# Mutating a minibinder against Bradymonadales flavodoxin

The target is a flavodoxin from Bradymonadales, a member of a family of small electron carriers. Its binding site spans a helix, a neighboring strand and nearby loops.

Target sequence: MRQALIVYESMFGDNEKVAYAIAQGLATGMRVDVMEVSSAPPRVDSSIDLLVVGGPTHMTRLSTERSRHRAEDESEEDWEPLSESGVREWLAGLKARGEVGRGAAAAFGTNLQEPKWLSKVGQASRAIGRRLKHLGFELIEAPQTFFVEGTEGPLVEGEAERAHRFGVALARHFGEAPRPHA

Starting minibinder, 93 residues: MSAREFRALLRQSGGMFGSDPEEILNPEIEAGAVERARAFLEVTGDPEALRYFVKNAAHRIRFLLRNNPDLSPEEREALAEARAELKEILKSL

In silico complex, binder last:
């Protein structure tokens, strides 16, 4: 009945793992669809009750075509990069088409844990949250950043579980009758 | 077919719209993605929508192959075969 859509950008698979951990938490109380951003339609269907958007932090900002190309060159993927276009472009496309956000949204992202001064600056999750609010969505939780140990991961210990708990918390906004936690 | 009917079909087929964590990234369900893609096209007649369906199914299979340590050799082979066929379908669209 109530539906969530996760749209994510991932360069090396870390934000993808976060997206699916969030999805598993959301599924305790909602129907969930997960789409990689370059495979997401250029609109949000009116049946979606919660839109969750996430991307990695590149140089303290959302990725660009140039930074995605550099990340692609460092990838050992045998098919193609995990994301060919970014969340920034996808959200801009929604705005350009006059899509008006209605209902709830949430934002997340990944960032390097080290060095600590860099991990505190210009997080993608906050940039995404601002764009969702500008589209008219209501952020129902604070933007969340999940940390990685290096460019290609892994996620910092405990972050996947924290992402799952974030998904459970989001789902509770839409239900009164609790389901057992996984 | 209406958008509502299509979504109902996807839910019946165990697609991306599952409400149970175990239904998300289920190896058996994802291994059948080629048959679901054919059913989707036959029901909807919409090759552009099929493109999104196929791309997302291929991404989920890749994620399973890379990240699920508990896949049996049989499951791994079935998923790899399905992914290869989905990639061929995508090239033809």
């Amino acid at each position: 009945m109530r539906q969530a859509l996760i749209v994510y950008e991932s360069m090396f698979g870390d934000n993808e793992k976060v997206a699916y951990a969030i999805a598993q938490g959301l599924a305790t109380g909602m129907r969930v669809d997960v789409m990689e951003v370059s495979s997401a339609p250029p609109r949000v269907d009116s049946s979606i009750d919660l839109l969750v958007v996430g991307g990695p932090t590149h140089m303290t900002r959302l990725s660009t075509e140039r930074s995605r190309h550099r990340a692609e060159d460092e990838s050992e993927e045998d098919w193609e990069p995990l994301s060919e276009s970014g969340v920034r472009e996808w959200l801009a496309g929604l705005k350009a088409r006059g899509e008006v956000g209605r209902g709830a949204a949430a934002a997340f992202g990944t960032n390097l844990q080290e060095p600590k001064w860099l991990s505190k600056v210009g997080q993608a999750s906050r940039a995404i949250g601002r764009r969702l609010k500008h589209l008219g969505f209501e952020l129902i939780e604070a933007p969340q950043t999940f940390f990685v140990e290096g460019t290609e991961g892994p996620l910092v210990e405990g972050e996947a579980e924290r992402a799952h708990r974030f998904g459970v918390a989001l789902a509770r906004h839409f239900g009164e009758a609790p389901r057992p936690h996984a | 077919m209406s958008a509502r009917e299509f979504r109902a079909l996807l839910r019946q087929s165990g697609g991306m719209f599952g409400s149970d964590p175990e239904e998300i990234l289920n190896p058996e369900i994802e291994a059948g993605a080629v048959e679901r893609a054919r059913a989707f096209l036959e029901v909807t007649g919409d090759p552009e929508a099929l493109r999104y369906f196929v791309k997302n199914a291929a991404h989920r299979i890749r994620f399973l192959l890379r990240n699920n340590p508990d896949l049996s050799p049989e499951e791994r082979e079935a998923l790899a075969e399905a992914r290869a066929e989905l990639k061929e379908i995508l090239k033809s669209l």

At the start, a binder loop meets the target strand, where binder Gly18 makes a backbone hydrogen bond with target Val32. The binder's third helix sets Tyr52, Asn56 and Phe63 along a surface running from target Pro41 to Tyr20.

All structures and changes in binding here are computed, not measured. Each trial mutates the baseline, the best design so far.

## Trial 1: Arg66Tyr

For the Arg66Tyr variant, predicted affinity stays about level with the baseline. This third-helix position trades a salt bridge with target Glu77 for packing against Asp73, so the bridge appears dispensable. The mutation is not kept.

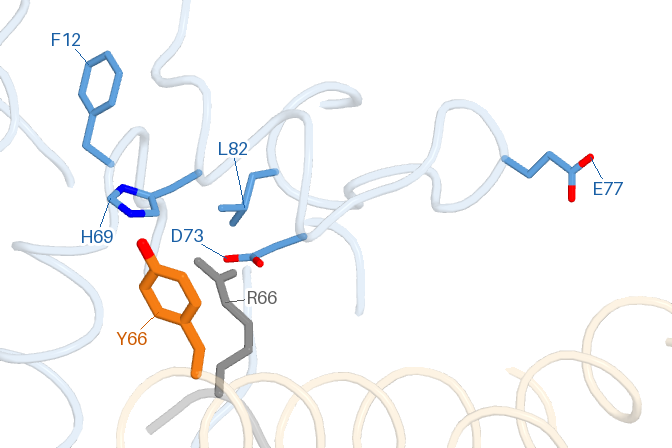
Arg66Tyr, with the old side chain in gray, the new in orange and target residues, including Asp73 and Glu77, in blue. These views use one predicted model apiece and draw its polar contacts as dashes; the discussion ignores those that don't recur across predictions.

## Trial 2: Arg11Met and Phe63Ile

With Arg11Met and Phe63Ile applied, binding is predicted to be greatly reduced. In the baseline, binder Arg11 lies against the like-charged target Arg31, and binder Phe63 covers target Glu16, Lys17 and Tyr20. The variant cannot be placed reliably, and neither mutation can be blamed alone.

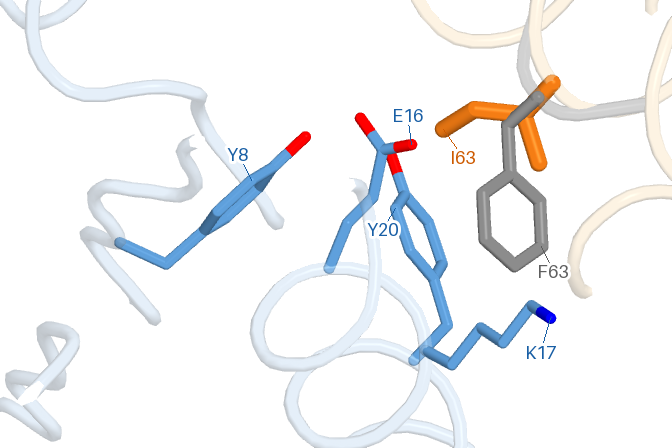
Phe63Ile beside target Glu16, Lys17 and Tyr20.

## Trial 3: Leu25His and Asn67Asp

Swapping in Leu25His and Asn67Asp is expected to leave a much weaker binder. Leu25 in the binder loop rests on target Tyr20, while binder Asn67 only grazes target Lys17. Polar histidine may spoil a hydrophobic contact, but the paired mutations and an uncertain binding mode leave this open.

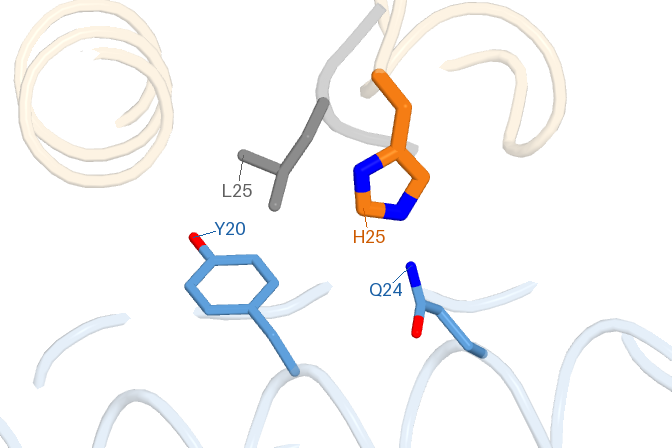
Leu25His, laid onto the earlier design's pose, near target Tyr20 and Gln24.

## Trial 4: Arg11Glu and Asn56Trp

For the variant with Arg11Glu and Asn56Trp, computed affinity is about unchanged. Binder Glu11 replaces a like-charge pairing with a salt bridge to target Arg31. Binder Trp56 still lies against target Met35, but hydrogen-bonds to the backbone of Val34 instead of Ser39. The mutations may be neutral or may cancel, and neither is kept.

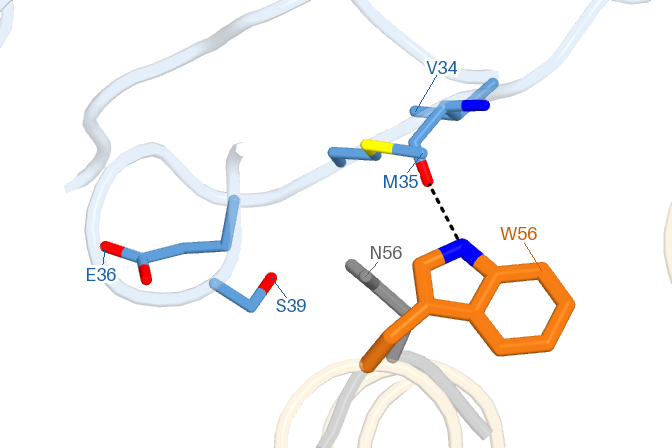
Asn56Trp with target Val34, Met35 and Ser39.

## Trial 5: Phe63Tyr

With Phe63Tyr applied, modelled binding is roughly maintained. Tyrosine covers target Glu16, Lys17 and Tyr20 as phenylalanine does, which suggests that the ring does the work and the hydroxyl adds little. The baseline keeps Phe63.

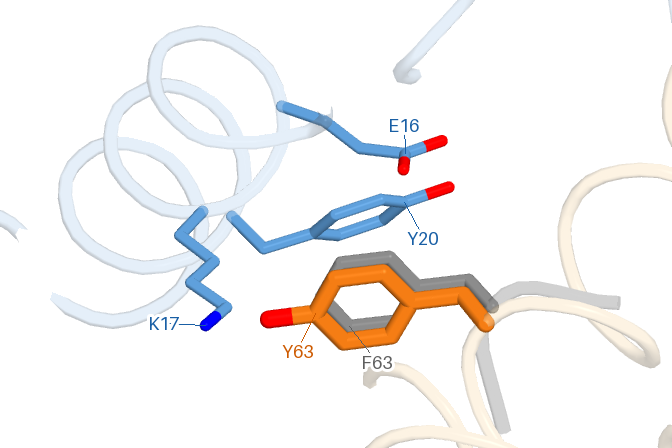
Phe63Tyr against target Glu16, Lys17 and Tyr20.

## Trial 6: Phe63Glu and Lys87Gln

Introducing Phe63Glu and Lys87Gln gives a far weaker predicted binder, with no dependable placement. Glutamate removes the binder's ring and could bring negative charge near target Glu16. However, Lys87 in the binder's fourth helix leans on target Trp79, so its replacement may also matter.

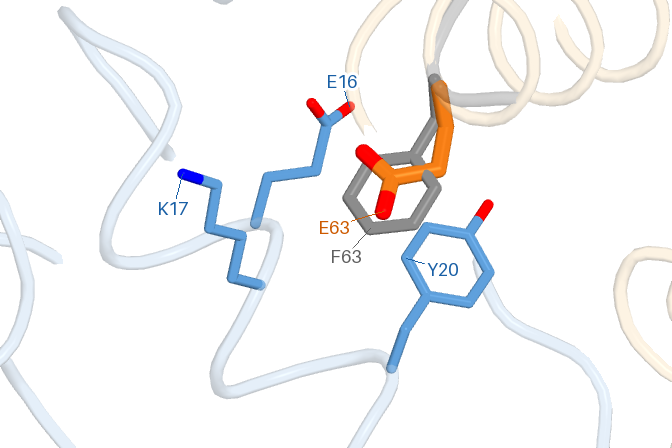
Phe63Glu, superimposed on the earlier design's pose, with target Glu16, Lys17 and Tyr20.

## Trial 7: Ser19Phe

For the Ser19Phe variant, predicted affinity rises sharply, and it becomes the baseline. Ser19 in the binder loop touches target Arg31, whereas Phe19 makes a backbone-to-backbone hydrogen bond with Val32. The binder shifts, parting its Arg7 from target Asp45 and its Arg11 from target Arg31. Since the new bond does not involve the ring, phenylalanine may act by changing how the loop sits.

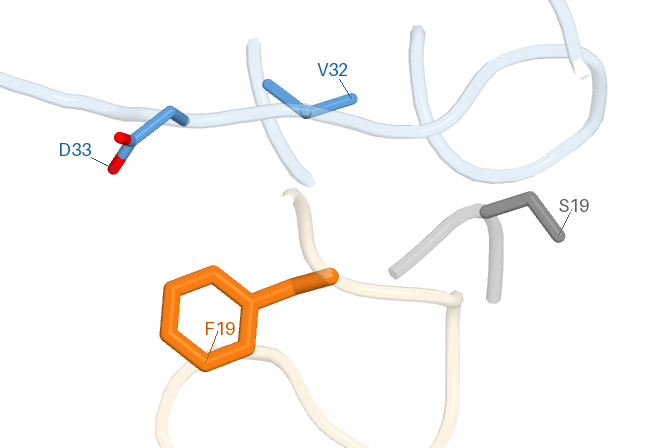
Ser19Phe near target Val32 and Asp33, with the old binder laid onto the new pose.

## Trial 8: Tyr52His

With Tyr52His applied, computed binding is much reduced. Binder Tyr52 spreads across target Ser39, Ala40 and Pro41. Histidine reaches only Ser39, although it hydrogen-bonds to that backbone. Aromatic rings pack well against proline, and the smaller, more polar ring probably gives up too much of this surface.

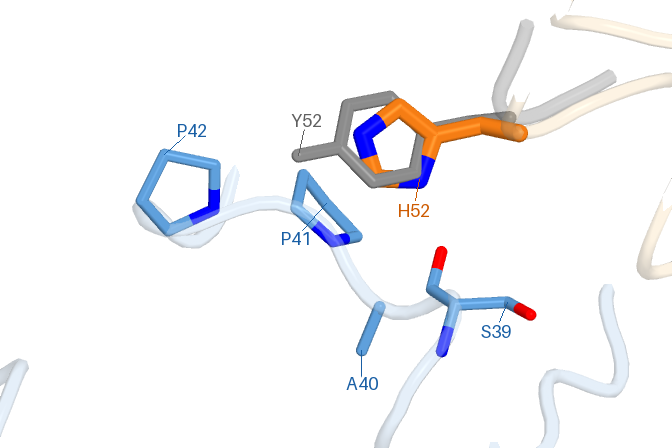
Tyr52His beside target Ser39, Ala40, Pro41 and Pro42.

## Trial 9: Glu22Pro and Arg60Val

Swapping in Glu22Pro and Arg60Val is predicted to weaken the binder severely. Binder Glu22 only brushes the target's tail, while binder Arg60 lies on target Tyr20. No trustworthy complex emerges. Proline could distort the loop, or valine could be too short to reach Tyr20.

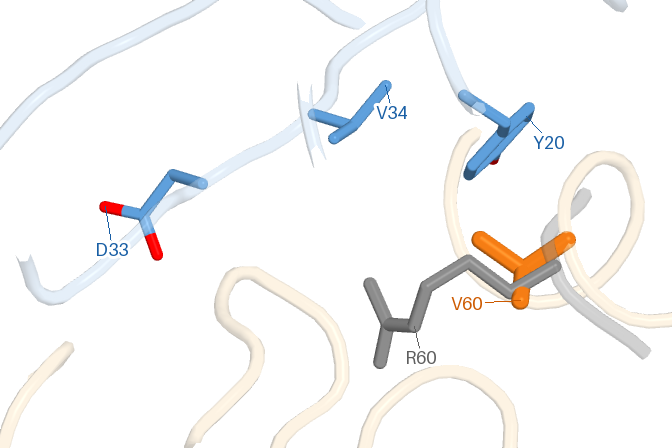
Arg60Val with target Tyr20, Asp33 and Val34.

## Trial 10: Gly18Gln and Tyr52Leu

For the variant with Gly18Gln and Tyr52Leu, modelled affinity falls steeply. Binder Gln18 presses on target Gln3 and Arg31, which glycine only skims, and adds a backbone hydrogen bond to Arg31. Binder Leu52 keeps target Ser39 but loses Ala40 and Pro41. That echoes Tyr52His, though either mutation could contribute.

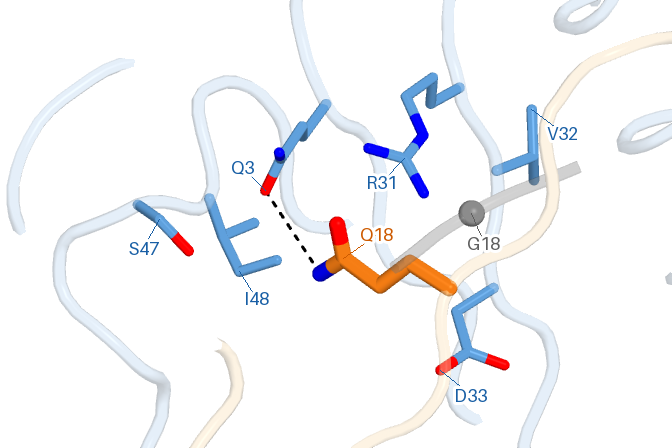
Gly18Gln near target Gln3, Arg31 and Val32.

## Trial 11: Phe63Trp

With Phe63Trp applied, binding is expected to be greatly reduced. The binder no longer has a well-defined position on the target. Since tyrosine is tolerated here, the patch formed by target Glu16, Lys17 and Tyr20 may suit a single ring better than a bulky fused one.

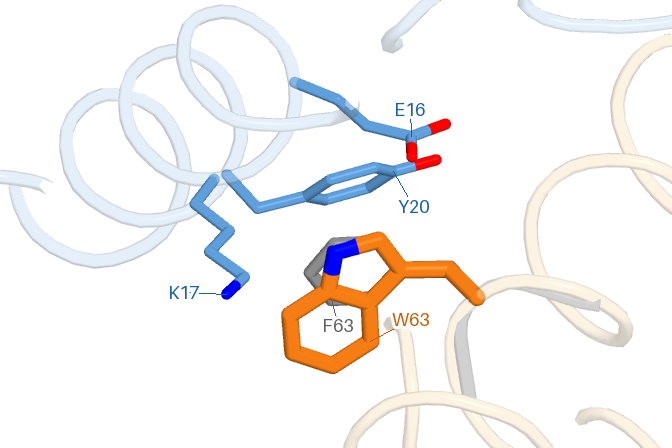
Phe63Trp, overlaid on the earlier design's pose, with target Glu16, Lys17 and Tyr20.

## Trial 12: Phe19Trp

Introducing Phe19Trp leaves a much weaker binder in the prediction. Both residues make the same backbone hydrogen bond with target Val32, so the contacts do not explain the loss.

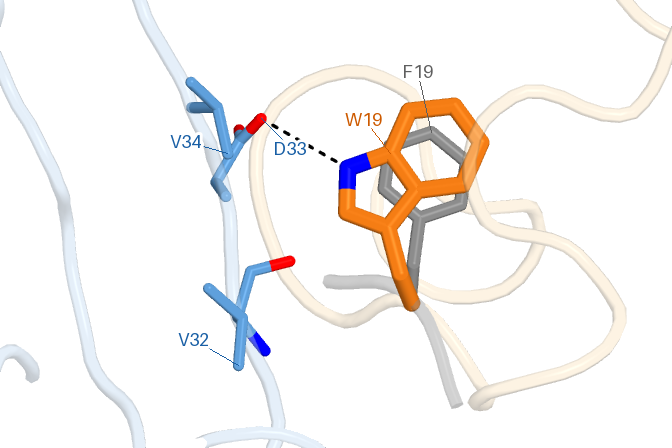
Phe19Trp beside target Val32, Asp33 and Val34.

## Trial 13: Asn56Leu

For the Asn56Leu variant, predicted affinity drops far below the baseline. Binder Asn56 touches target Met35 and hydrogen-bonds to the Ser39 backbone. Leucine is similar in size, but its side chain cannot make that bond. This is a plausible cause, although the variant's placement is too uncertain to inspect.

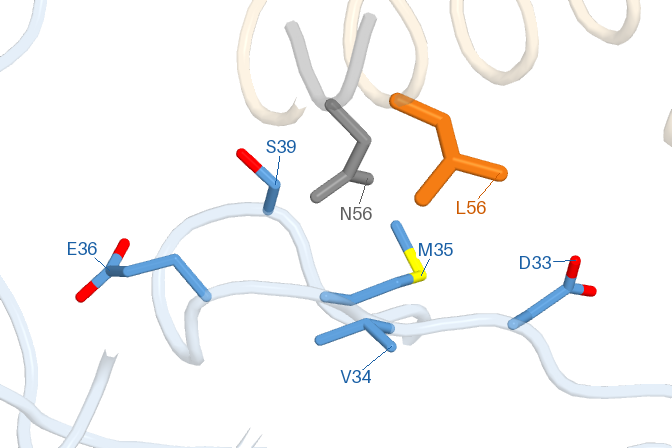
Asn56Leu near target Val34, Met35 and Ser39.

## Trial 14: Gly15Ile and Ile24Leu

With Gly15Ile and Ile24Leu applied, predicted binding is enhanced, and both loop mutations join the baseline. Binder position 15 has no persistent target contact before or after, and Leu24 meets target Ala23 and Gln24 as isoleucine does. Nearby, binder Gly18 gains a backbone hydrogen bond to target Asp33. The loop may settle differently, but neither mutation can take the credit alone.

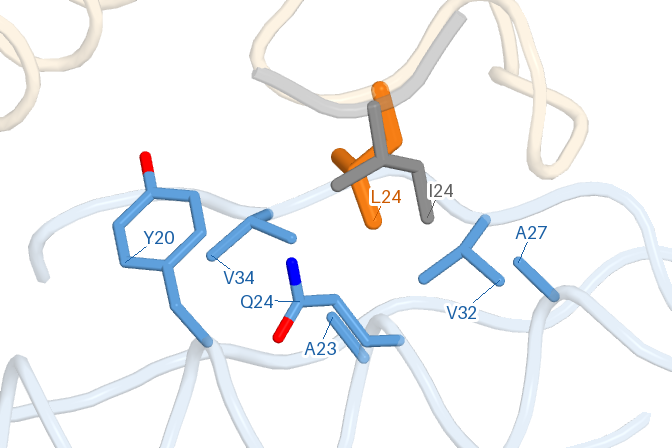
Ile24Leu with target Tyr20, Ala23, Gln24 and Ala27.

## Trial 15: Asn56Ala

Swapping in Asn56Ala is expected to leave a far weaker binder. Alanine scarcely reaches target Met35 and Ser39 and loses the hydrogen bond. New packing of binder Tyr52 on target Pro42 and of binder Lys55 on target Ser38 does not compensate. A side-chain bond to the target backbone seems important here: asparagine and tryptophan make one, while leucine and alanine cannot.

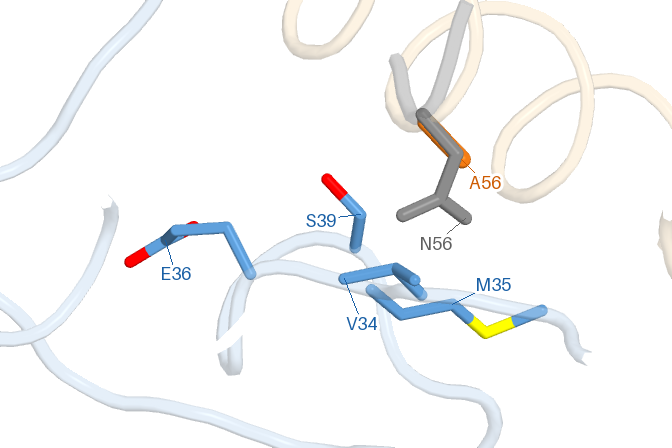
Asn56Ala beside target Met35 and Ser39.

## Trial 16: Gly18Phe

For the Gly18Phe variant, computed affinity falls. In place of glycine's backbone bond to target Asp33, phenylalanine packs broadly, including against target Gln3, Arg31 and Ile48. The binder shifts, losing its Glu23 salt bridge to target Arg31 and its His59 hydrogen bond to target Ser39. The added packing apparently does not repay these polar losses.

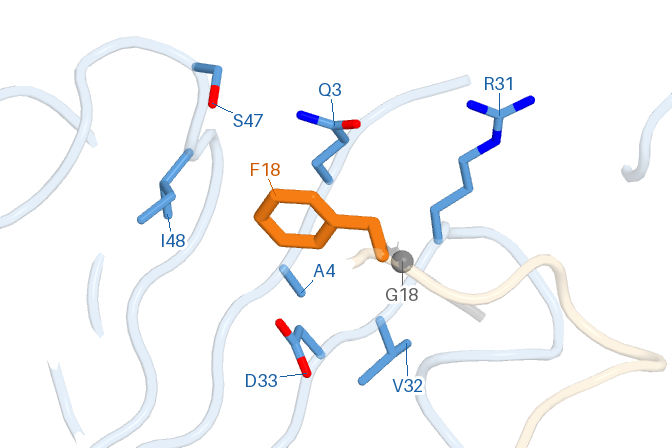
Gly18Phe among target Gln3, Arg31, Asp33 and Ile48.

## Trial 17: Phe19Ala

With Phe19Ala applied, modelled binding is reduced. Alanine keeps the backbone bond with target Val32 and adds one to Asp33, but binder Glu23 loses its salt bridge to target Arg31. With serine, alanine and tryptophan all faring worse, phenylalanine may be the size that best supports this loop.

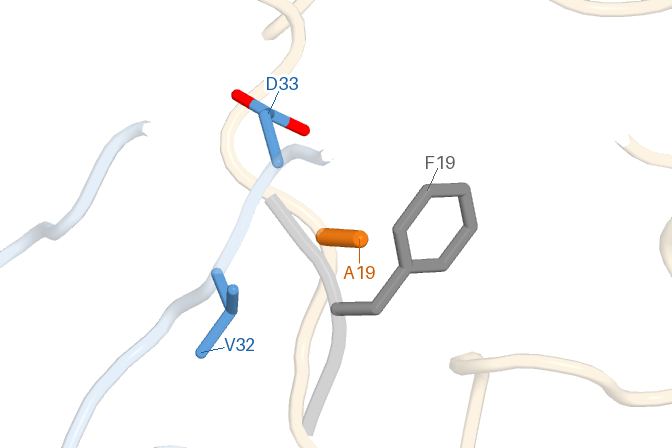
Phe19Ala next to target Val32 and Asp33.

## Trial 18: Pro21Ala

Introducing Pro21Ala gives a stronger predicted binder, and the mutation is kept. Alanine rests on target Ala27 as proline does, while binder Arg7 gains a hydrogen bond to target Gln3. Releasing proline's backbone constraint may let the binder adjust, though the local contact does not explain the gain.

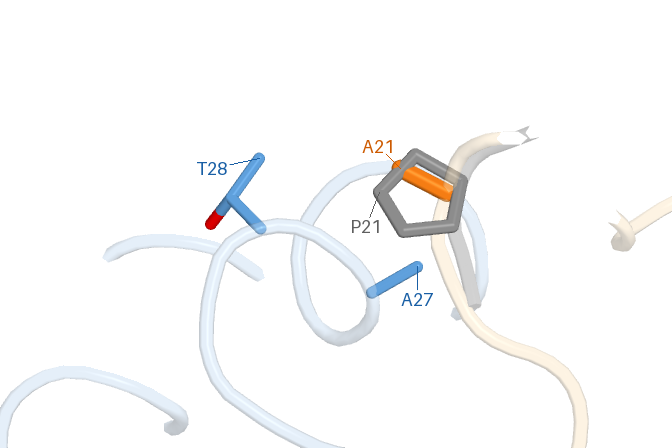
Pro21Ala with target Ala27 and Thr28.

## The design with Gly15Ile, Ser19Phe, Pro21Ala and Ile24Leu

The best design overall carries these four mutations, all in the binder loop. It is predicted to bind far better than the start, and its interface is modelled with confidence.

Final sequence: MSAREFRALLRQSGIMFGFDAEELLNPEIEAGAVERARAFLEVTGDPEALRYFVKNAAHRIRFLLRNNPDLSPEEREALAEARAELKEILKSL

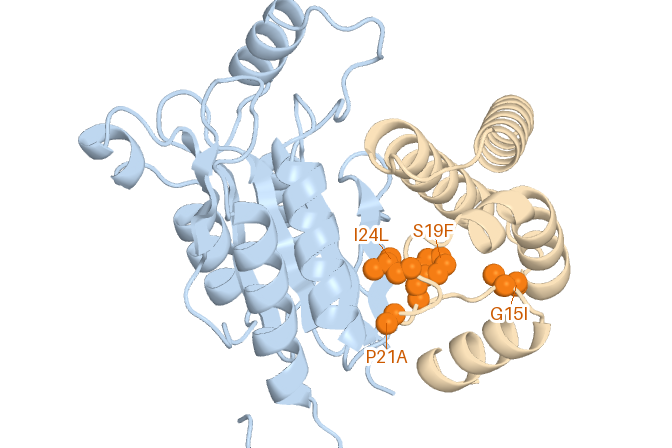
The whole final complex, with the target in pale blue, the binder in pale orange and side chains that differ from the start as orange spheres.

## What this target wants from a binder

Along the target strand, the predictions favor a loop that bonds through its backbone, with binder Gly18 meeting target Asp33 and binder Phe19 meeting target Val32. The loop's acidic Asp20 and Glu23 pair with target Arg31, while its nonpolar Ala21, Leu24 and Leu25 line the target helix. Alanine is preferred to proline at 21, whereas Ile15 and Leu24 are supported only as a pair.

On the binder's third helix, they favor tyrosine at 52 to cover target Ser39 through Pro42, a hydrogen-bond donor such as asparagine at 56, and phenylalanine or tyrosine at 63 against target Glu16, Lys17 and Tyr20.

The predictions argue against binder tryptophan at 19 or 63, small residues at 19, histidine at 52, leucine or alanine at 56, and bulk at 18, even when it adds contact with the target.